# Editing a nanobody against a RelE/ParE family toxin

The target is a type II toxin-antitoxin system RelE/ParE family toxin from Zymomonas mobilis.

Target sequence: MILEGIDYPKGYEKRIKKELSELPKKIMEDAVIDFKRIKRGKDPYDFKPMSIIGTGVKEIRLKEKSGAYRIIYTANFADKIYILHSFQKKTEQTDKRNIDLARKRFKAISA

Starting nanobody, numbered sequentially along the chain: DVQLQESGGGLVQAGGSLRLSCAASGSVELLFAMGWWRQAPGKEREFVARINVLGYTELADSVKGRFTISIDSAENTLALQMNRLKPEDTAVYYCFASDSDDYWGQGTQVTVSS

Predicted starting complex, target first:
Amino acid sequence: MILEGIDYPKGYEKRIKKELSELPKKIMEDAVIDFKRIKRGKDPYDFKPMSIIGTGVKEIRLKEKSGAYRIIYTANFADKIYILHSFQKKTEQTDKRNIDLARKRFKAISA
Amino acid sequence: DVQLQESGGGLVQAGGSLRLSCAASGSVELLFAMGWWRQAPGKEREFVARINVLGYTELADSVKGRFTISIDSAENTLALQMNRLKPEDTAVYYCFASDSDDYWGQGTQVTVSS
Repeated sequence: MILEGIDYPKGYEKRIKKELSELPKKIMEDAVIDFKRIKRGKDPYDFKPMSIIGTGVKEIRLKEKSGAYRIIYTANFADKIYILHSFQKKTEQTDKRNIDLARKRFKAISA
Repeated sequence: DVQLQESGGGLVQAGGSLRLSCAASGSVELLFAMGWWRQAPGKEREFVARINVLGYTELADSVKGRFTISIDSAENTLALQMNRLKPEDTAVYYCFASDSDDYWGQGTQVTVSS
């Protein structure tokens, strides 16, 4: 059950795991499928590059009847998938608060 | 379809320890959570502990510091280490697992004597 090769920016593991634990069941199921694809060197089924956060950062796009959800990650470090942030999307564009949070966490991977 | 088999229940004196196990089989590849609930006679089933596919764990306040939840990913086997057991921990303990659906085991009795 536990997915191998998933890691988190230093100091943020508990918070990010909490964010992920609050996702709806259907979203978690779809996220697991995408994570398995990423571990095999493939892209998520539906994603957006997020170069504004950092090189190689991508946003997984998931939806189900309660709304749209996003998981921001990068796979450019040490054979690992780093999950930076997950949230329910309230508008069509990812707002500045979520981008700034993901960027802060991205910088913590190497700090 | 997912099948759950609990083991490790029994009778133990207060202050003792037990380790419960739950083996998951069948279509387990999309499971994203496993955990434990318990039901004492005359009471509603209550949450005990949960672990998700990313390793996040949550324990009920009543068992924090005494119980530890863990999973063997290679075996898809969930464990609940129960230490410093109290008579109020007496209950039938149910393993559960989730993908888009919920799955429950048949339960294993834990009895803690004074």

All structures and binding effects here are computational predictions, not experimental measurements.

## 1. F32W and N52H

Problem: Do F32W in CDR1 and N52H in CDR2 improve the starting nanobody?

Solution: The variant is predicted to bind worse. Neither it nor the start has a reliable pose, so contacts offer no explanation. The start remains the working design.

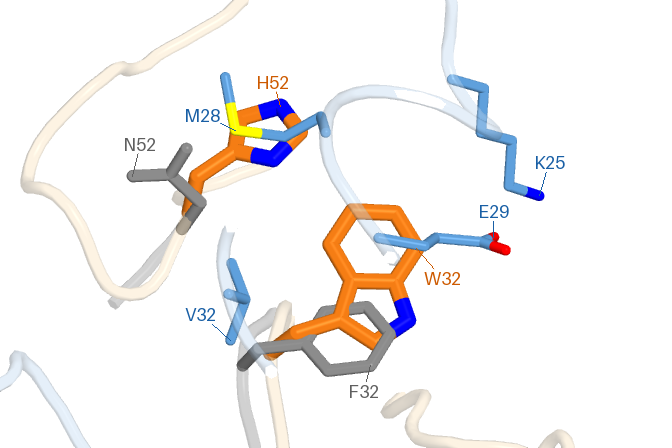
F32W and N52H near target K25, M28, E29 and V32, with the old binder overlaid on the new pose (old side chains gray, new orange, target residues blue). Each close-up shows one of several predicted models, with close polar atoms joined by dashes; some don't hold up in repeat predictions, and the text doesn't count them.

## 2. N52D and L54F

Problem: What follows from N52D and L54F, both in CDR2?

Solution: The pair is predicted to strengthen binding greatly and becomes the working design. A defined pose emerges, with binder D52 against target M28 and binder F54 among target L3, I6, L20, M28, F35 and I83. A phenyl ring plausibly suits this hydrophobic pocket, though the edits share the credit here.

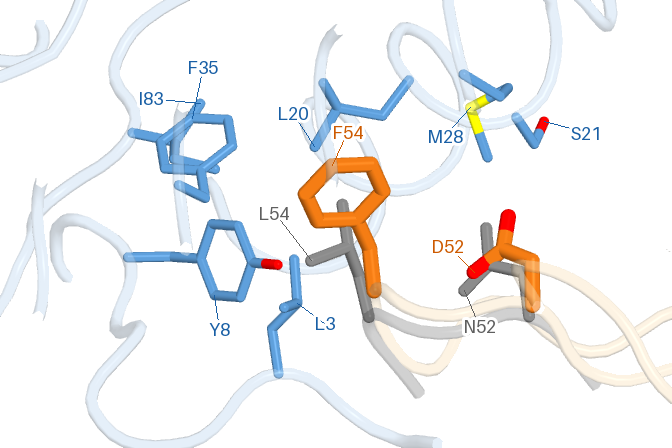
L54F and N52D with target L3, L20, M28, F35 and I83.

## 3. G55L and D101N

Problem: How do G55L in CDR2 and D101N in CDR3 fare?

Solution: Predicted binding is essentially unchanged, so the working design stays. Binder G55 grazes target I2 and K17, whereas leucine rests against I2. Binder position 101 loses a faint contact with target K25. Elsewhere, binder F54 leaves target I6, and hydrogen bonds from binder V53 and S73 disappear. Gains and losses may cancel.

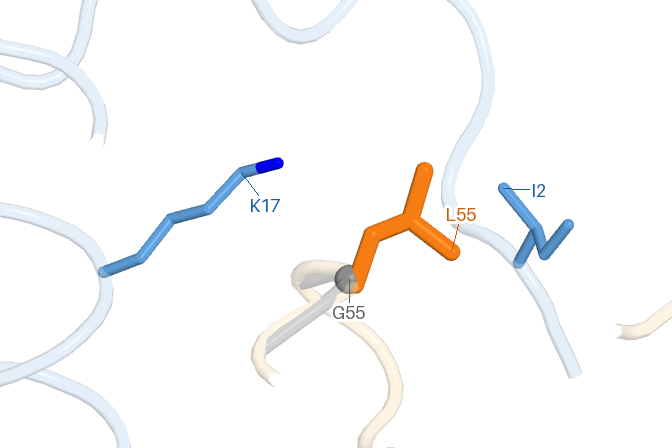
G55L with target I2 and K17.

## 4. F32V and F54R

Problem: What happens with F32V and F54R?

Solution: They are predicted to destabilize the complex severely, and no dependable pose remains. In the working design, binder F32 lies against target K25, M28 and E29. Valine offers less surface, while arginine brings charge to the hydrophobic pocket of binder F54. Either could be responsible.

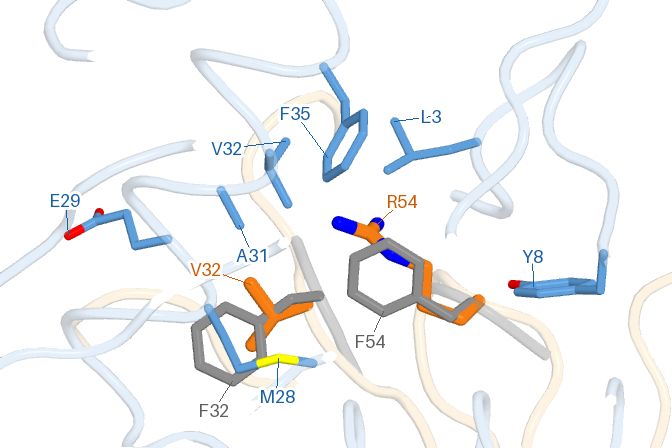
F54R and F32V overlaid on the earlier pose, near target L3, M28, E29 and F35.

## 5. S100P

Problem: What does S100P do in CDR3?

Solution: The variant is predicted to bind much more weakly. Serine brushes target K25 and E29; proline makes no consistent contact, and the pose moves. The binder gains contacts with target M1, I2 and L3 but loses ones with K25, M28 and K36. Proline's rigid backbone may reshape the loop.

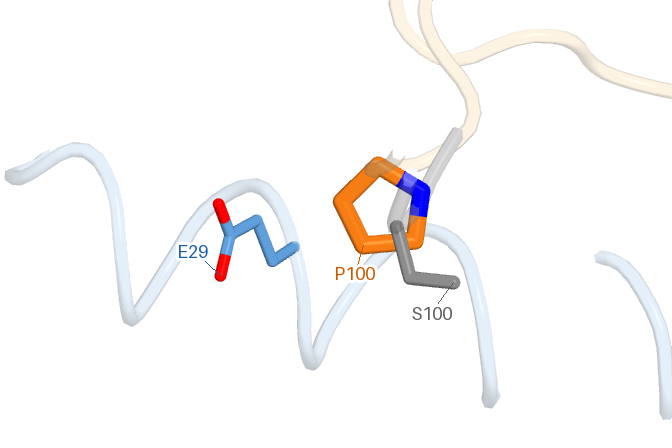
S100P near target E29, with the old binder overlaid on the new pose.

## 6. Y56T

Problem: How does Y56T in CDR2 compare with the working design?

Solution: It is predicted to weaken binding. Tyrosine spans target K17, K18 and S21, while threonine only skims K17. The binder's F54 backbone gains a hydrogen bond to target K17, but binder D52 and V53 lose hold of target M28 and I2, respectively. The broad ring probably covers this helix better.

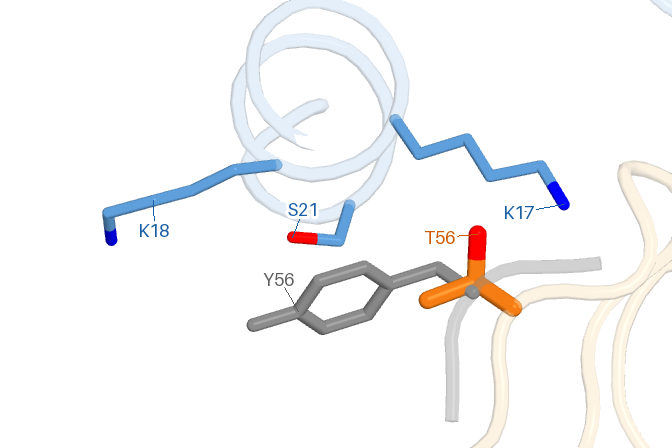
Y56T with target K17, K18 and S21.

## 7. D52L and F54I

Problem: What comes of pairing D52L with F54I?

Solution: Much worse binding is predicted, and the pose becomes uncertain. Isoleucine is hydrophobic but may fill the pocket less fully than phenylalanine. The loss of the binder's aspartate beside target M28 could also matter.

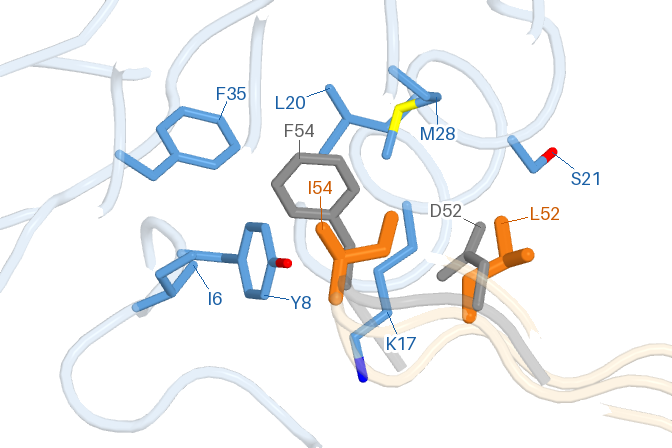
F54I and D52L with target I6, L20, M28 and F35.

## 8. V53M

Problem: Does V53M in CDR2 help or hurt?

Solution: It is inferior by the score. Valine nestles among target M1, I2, L3 and V32, with a main-chain hydrogen bond to L3. Methionine keeps M1 and V32 and reaches M28, but gives up I2, L3 and that bond. Binder F54 also loses target L3, suggesting that the longer side chain unsettles the loop.

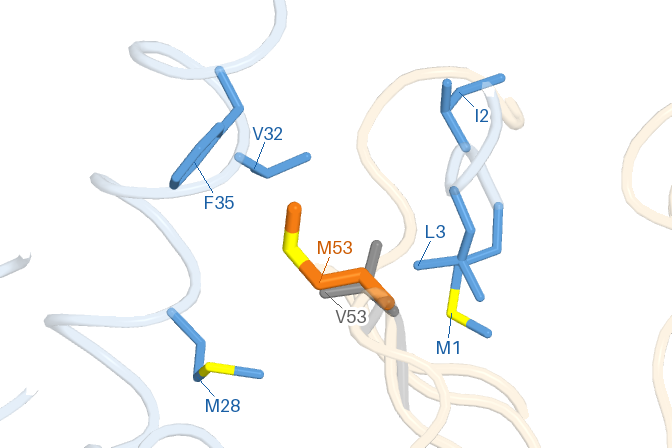
V53M with target M1, I2, L3, M28 and V32.

## 9. F54Q

Problem: What is the effect of F54Q alone?

Solution: It is predicted to weaken binding drastically, leaving no trustworthy pose. This edit isolates binder position 54. Polar glutamine is presumably a poor substitute for a ring surrounded by hydrophobic target side chains.

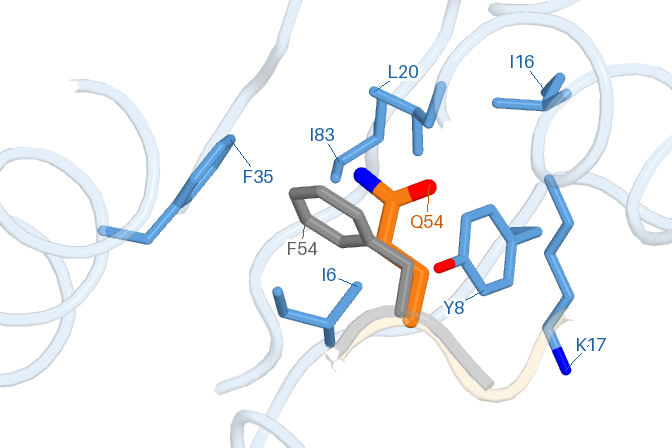
F54Q overlaid on the earlier pose, near target I6, L20, F35 and I83.

## 10. A33D and G55R

Problem: How do A33D in CDR1 and G55R in CDR2 behave together?

Solution: They are predicted to destabilize the complex greatly, and the binder cannot be placed with confidence. Binder A33 lightly touches target M1, and binder G55 lies near target I2 and K17. Either new charge may be awkward beside the target's hydrophobic N-terminal residues.

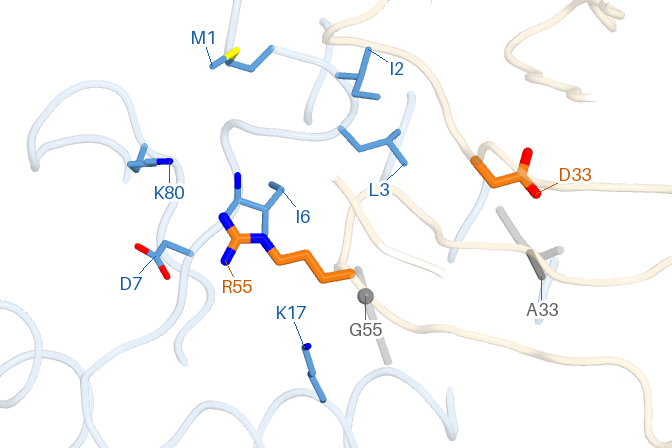
G55R and A33D with target M1, I2, L3 and K17.

## 11. Y56L and S98T

Problem: What results from Y56L with S98T in CDR3?

Solution: The variant is predicted to bind more weakly. In an altered pose, leucine meets target K17 and L20 but misses K18 and S21. Threonine loses serine's slight contact with target K25. Leucine may be an incomplete replacement for the ring, though the edits are not separated.

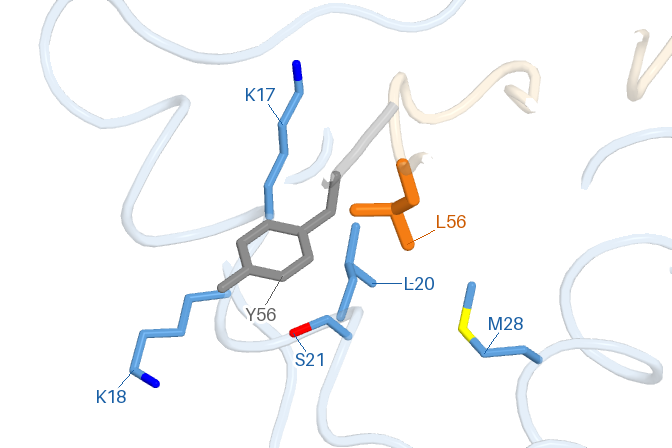
Y56L with target K17, K18, L20 and S21.

## 12. V53M and S100M

Problem: What if V53M is combined with S100M?

Solution: The pair is far inferior by the score and yields no credible pose. V53M is already unfavorable alone. The larger drop suggests that methionine also fits poorly at binder position 100, near target K25 and E29.

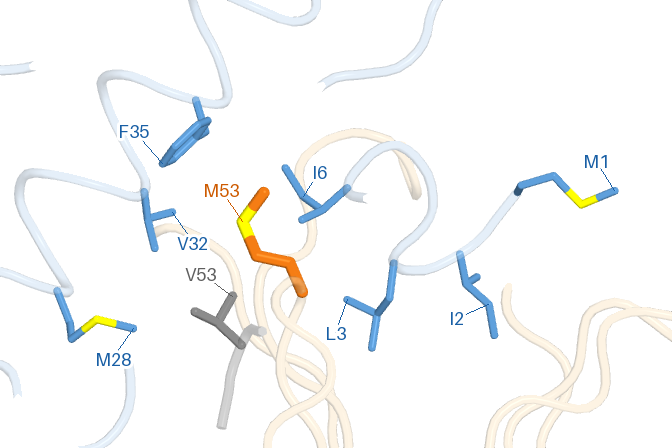
V53M with target M1, I2, L3 and V32.

## 13. E29I and Y56S

Problem: Where do E29I in CDR1 and Y56S lead?

Solution: The variant is predicted to bind far worse. The backbone of binder E29 hydrogen-bonds to target K36, whereas isoleucine simply leans against that lysine. Serine at 56 only grazes target K17 and S21 and loses K18. Both changes may contribute.

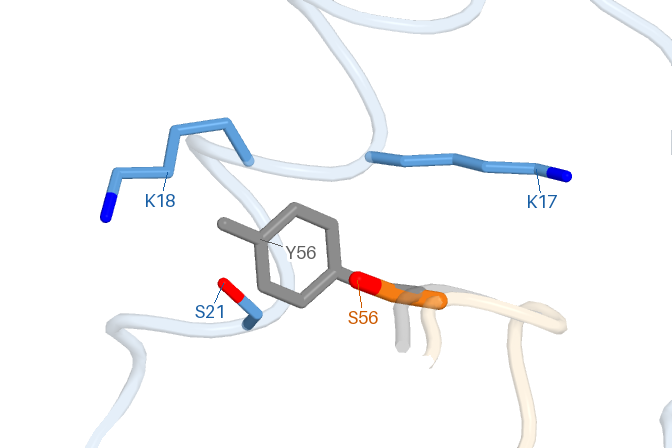
Y56S with target K17, K18 and S21.

## 14. G55F

Problem: How does G55F affect the complex?

Solution: It is predicted to destabilize it. The ring settles against target I2. Binder S73 now also contacts I2, trading its hydrogen bond to that residue's backbone for one to target E4. These contacts do not clearly explain the decline.

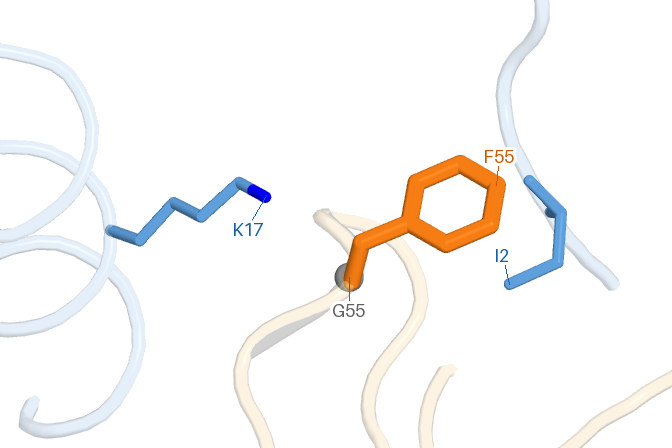
G55F with target I2 and K17.

## 15. F32W and F54Y

Problem: What do F32W and F54Y do together?

Solution: They are predicted to weaken binding sharply. Tryptophan keeps target K25 and M28 but loses E29. Tyrosine retains the pocket contacts except target I6, and its backbone hydrogen-bonds to target Y8. Binder D52 and V53 lose target M28 and V32, respectively. A buried hydroxyl or the bulkier tryptophan could be the cause.

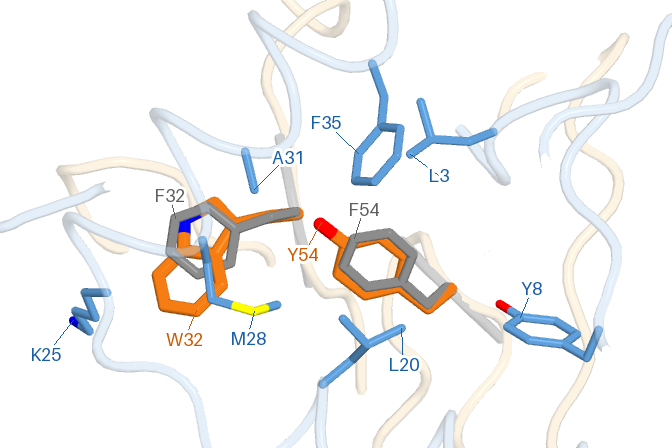
F54Y and F32W with target L3, Y8, K25, M28 and F35.

## 16. D52N and Y56N

Problem: How does the binder respond to D52N and Y56N?

Solution: Weaker binding is predicted. Binder position 52 exchanges firm contact with target M28 for glancing ones with M1, I2, S21 and M28. Asparagine at 56 merely brushes target K17 and S21. The result fits a preference for tyrosine, leaving aspartate's contribution unresolved.

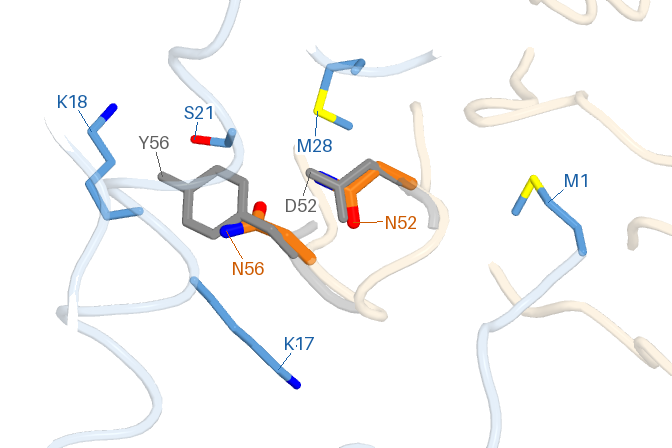
D52N and Y56N with target M1, K17, K18, S21 and M28.

## 17. A33F and S100A

Problem: What is the outcome of A33F with S100A?

Solution: The variant is predicted to bind much worse. Binder position 33 swaps a light touch on target M1 for packing against M28. Alanine at 100 keeps serine's faint contacts with target K25 and E29. Crowding by the ring or loss of the hydroxyl may matter, but the contacts do not settle it.

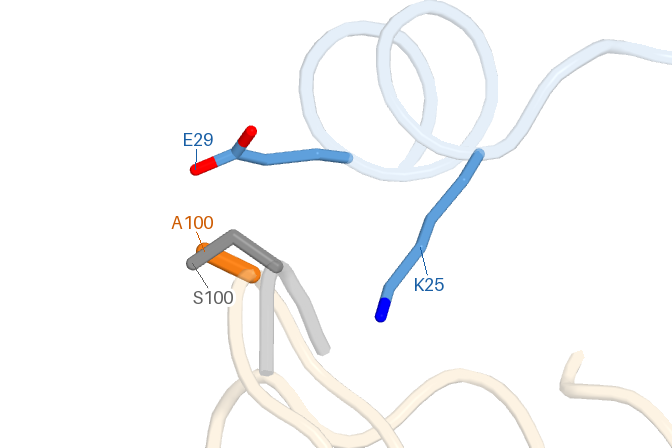
S100A with target K25 and E29.

## 18. I51R

Problem: What does I51R do in CDR2?

Solution: The variant is predicted to bind more tightly and becomes the working design. Isoleucine sits against target I2, whereas arginine only skims M1 and I2. The hydrogen bonds from binder V53 to target L3 and binder S73 to target I2 vanish. These local changes do not explain the gain.

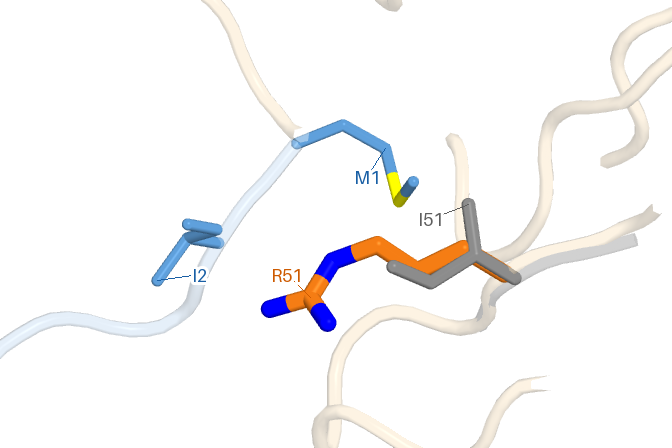
I51R with target M1 and I2.

## What this target wants

The best design carries I51R, N52D and L54F. It has a confident pose and is predicted to bind far better than the start.

Final sequence: DVQLQESGGGLVQAGGSLRLSCAASGSVELLFAMGWWRQAPGKEREFVARRDVFGYTELADSVKGRFTISIDSAENTLALQMNRLKPEDTAVYYCFASDSDDYWGQGTQVTVSS

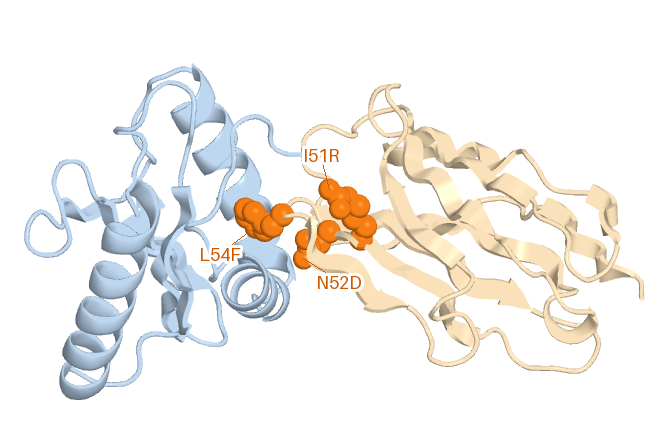
The final complex, with the target pale blue, the binder pale orange and side chains that differ from the start as orange spheres.

The predictions favor an interface centered on CDR2. Binder F54 supplies a nonpolar ring to target L3, L20, M28, F35 and I83, with a backbone hydrogen bond to Y8. Compact, hydrophobic V53 on the binder meets target M1, I2, L3 and V32. The binder's aromatic Y56 covers target K17, K18 and S21 and hydrogen-bonds to K18. Arginine is favored at binder position 51, while aspartate at 52, beside target M28, is never tested alone.

Around this core, binder F32 lies against target K25, M28 and E29, and binder L30 against target E29 and I33. Binder S100 hydrogen-bonds to target E29, and binder D102 forms a salt bridge with target K25.

On the binder, the predictions argue against glutamine at 54, methionine at 53, smaller side chains at 56, phenylalanine at 55 and proline at 100. Other replacements at 32, 33, 54 and 100 fare poorly too, but appear only in pairs, so their individual effects remain uncertain.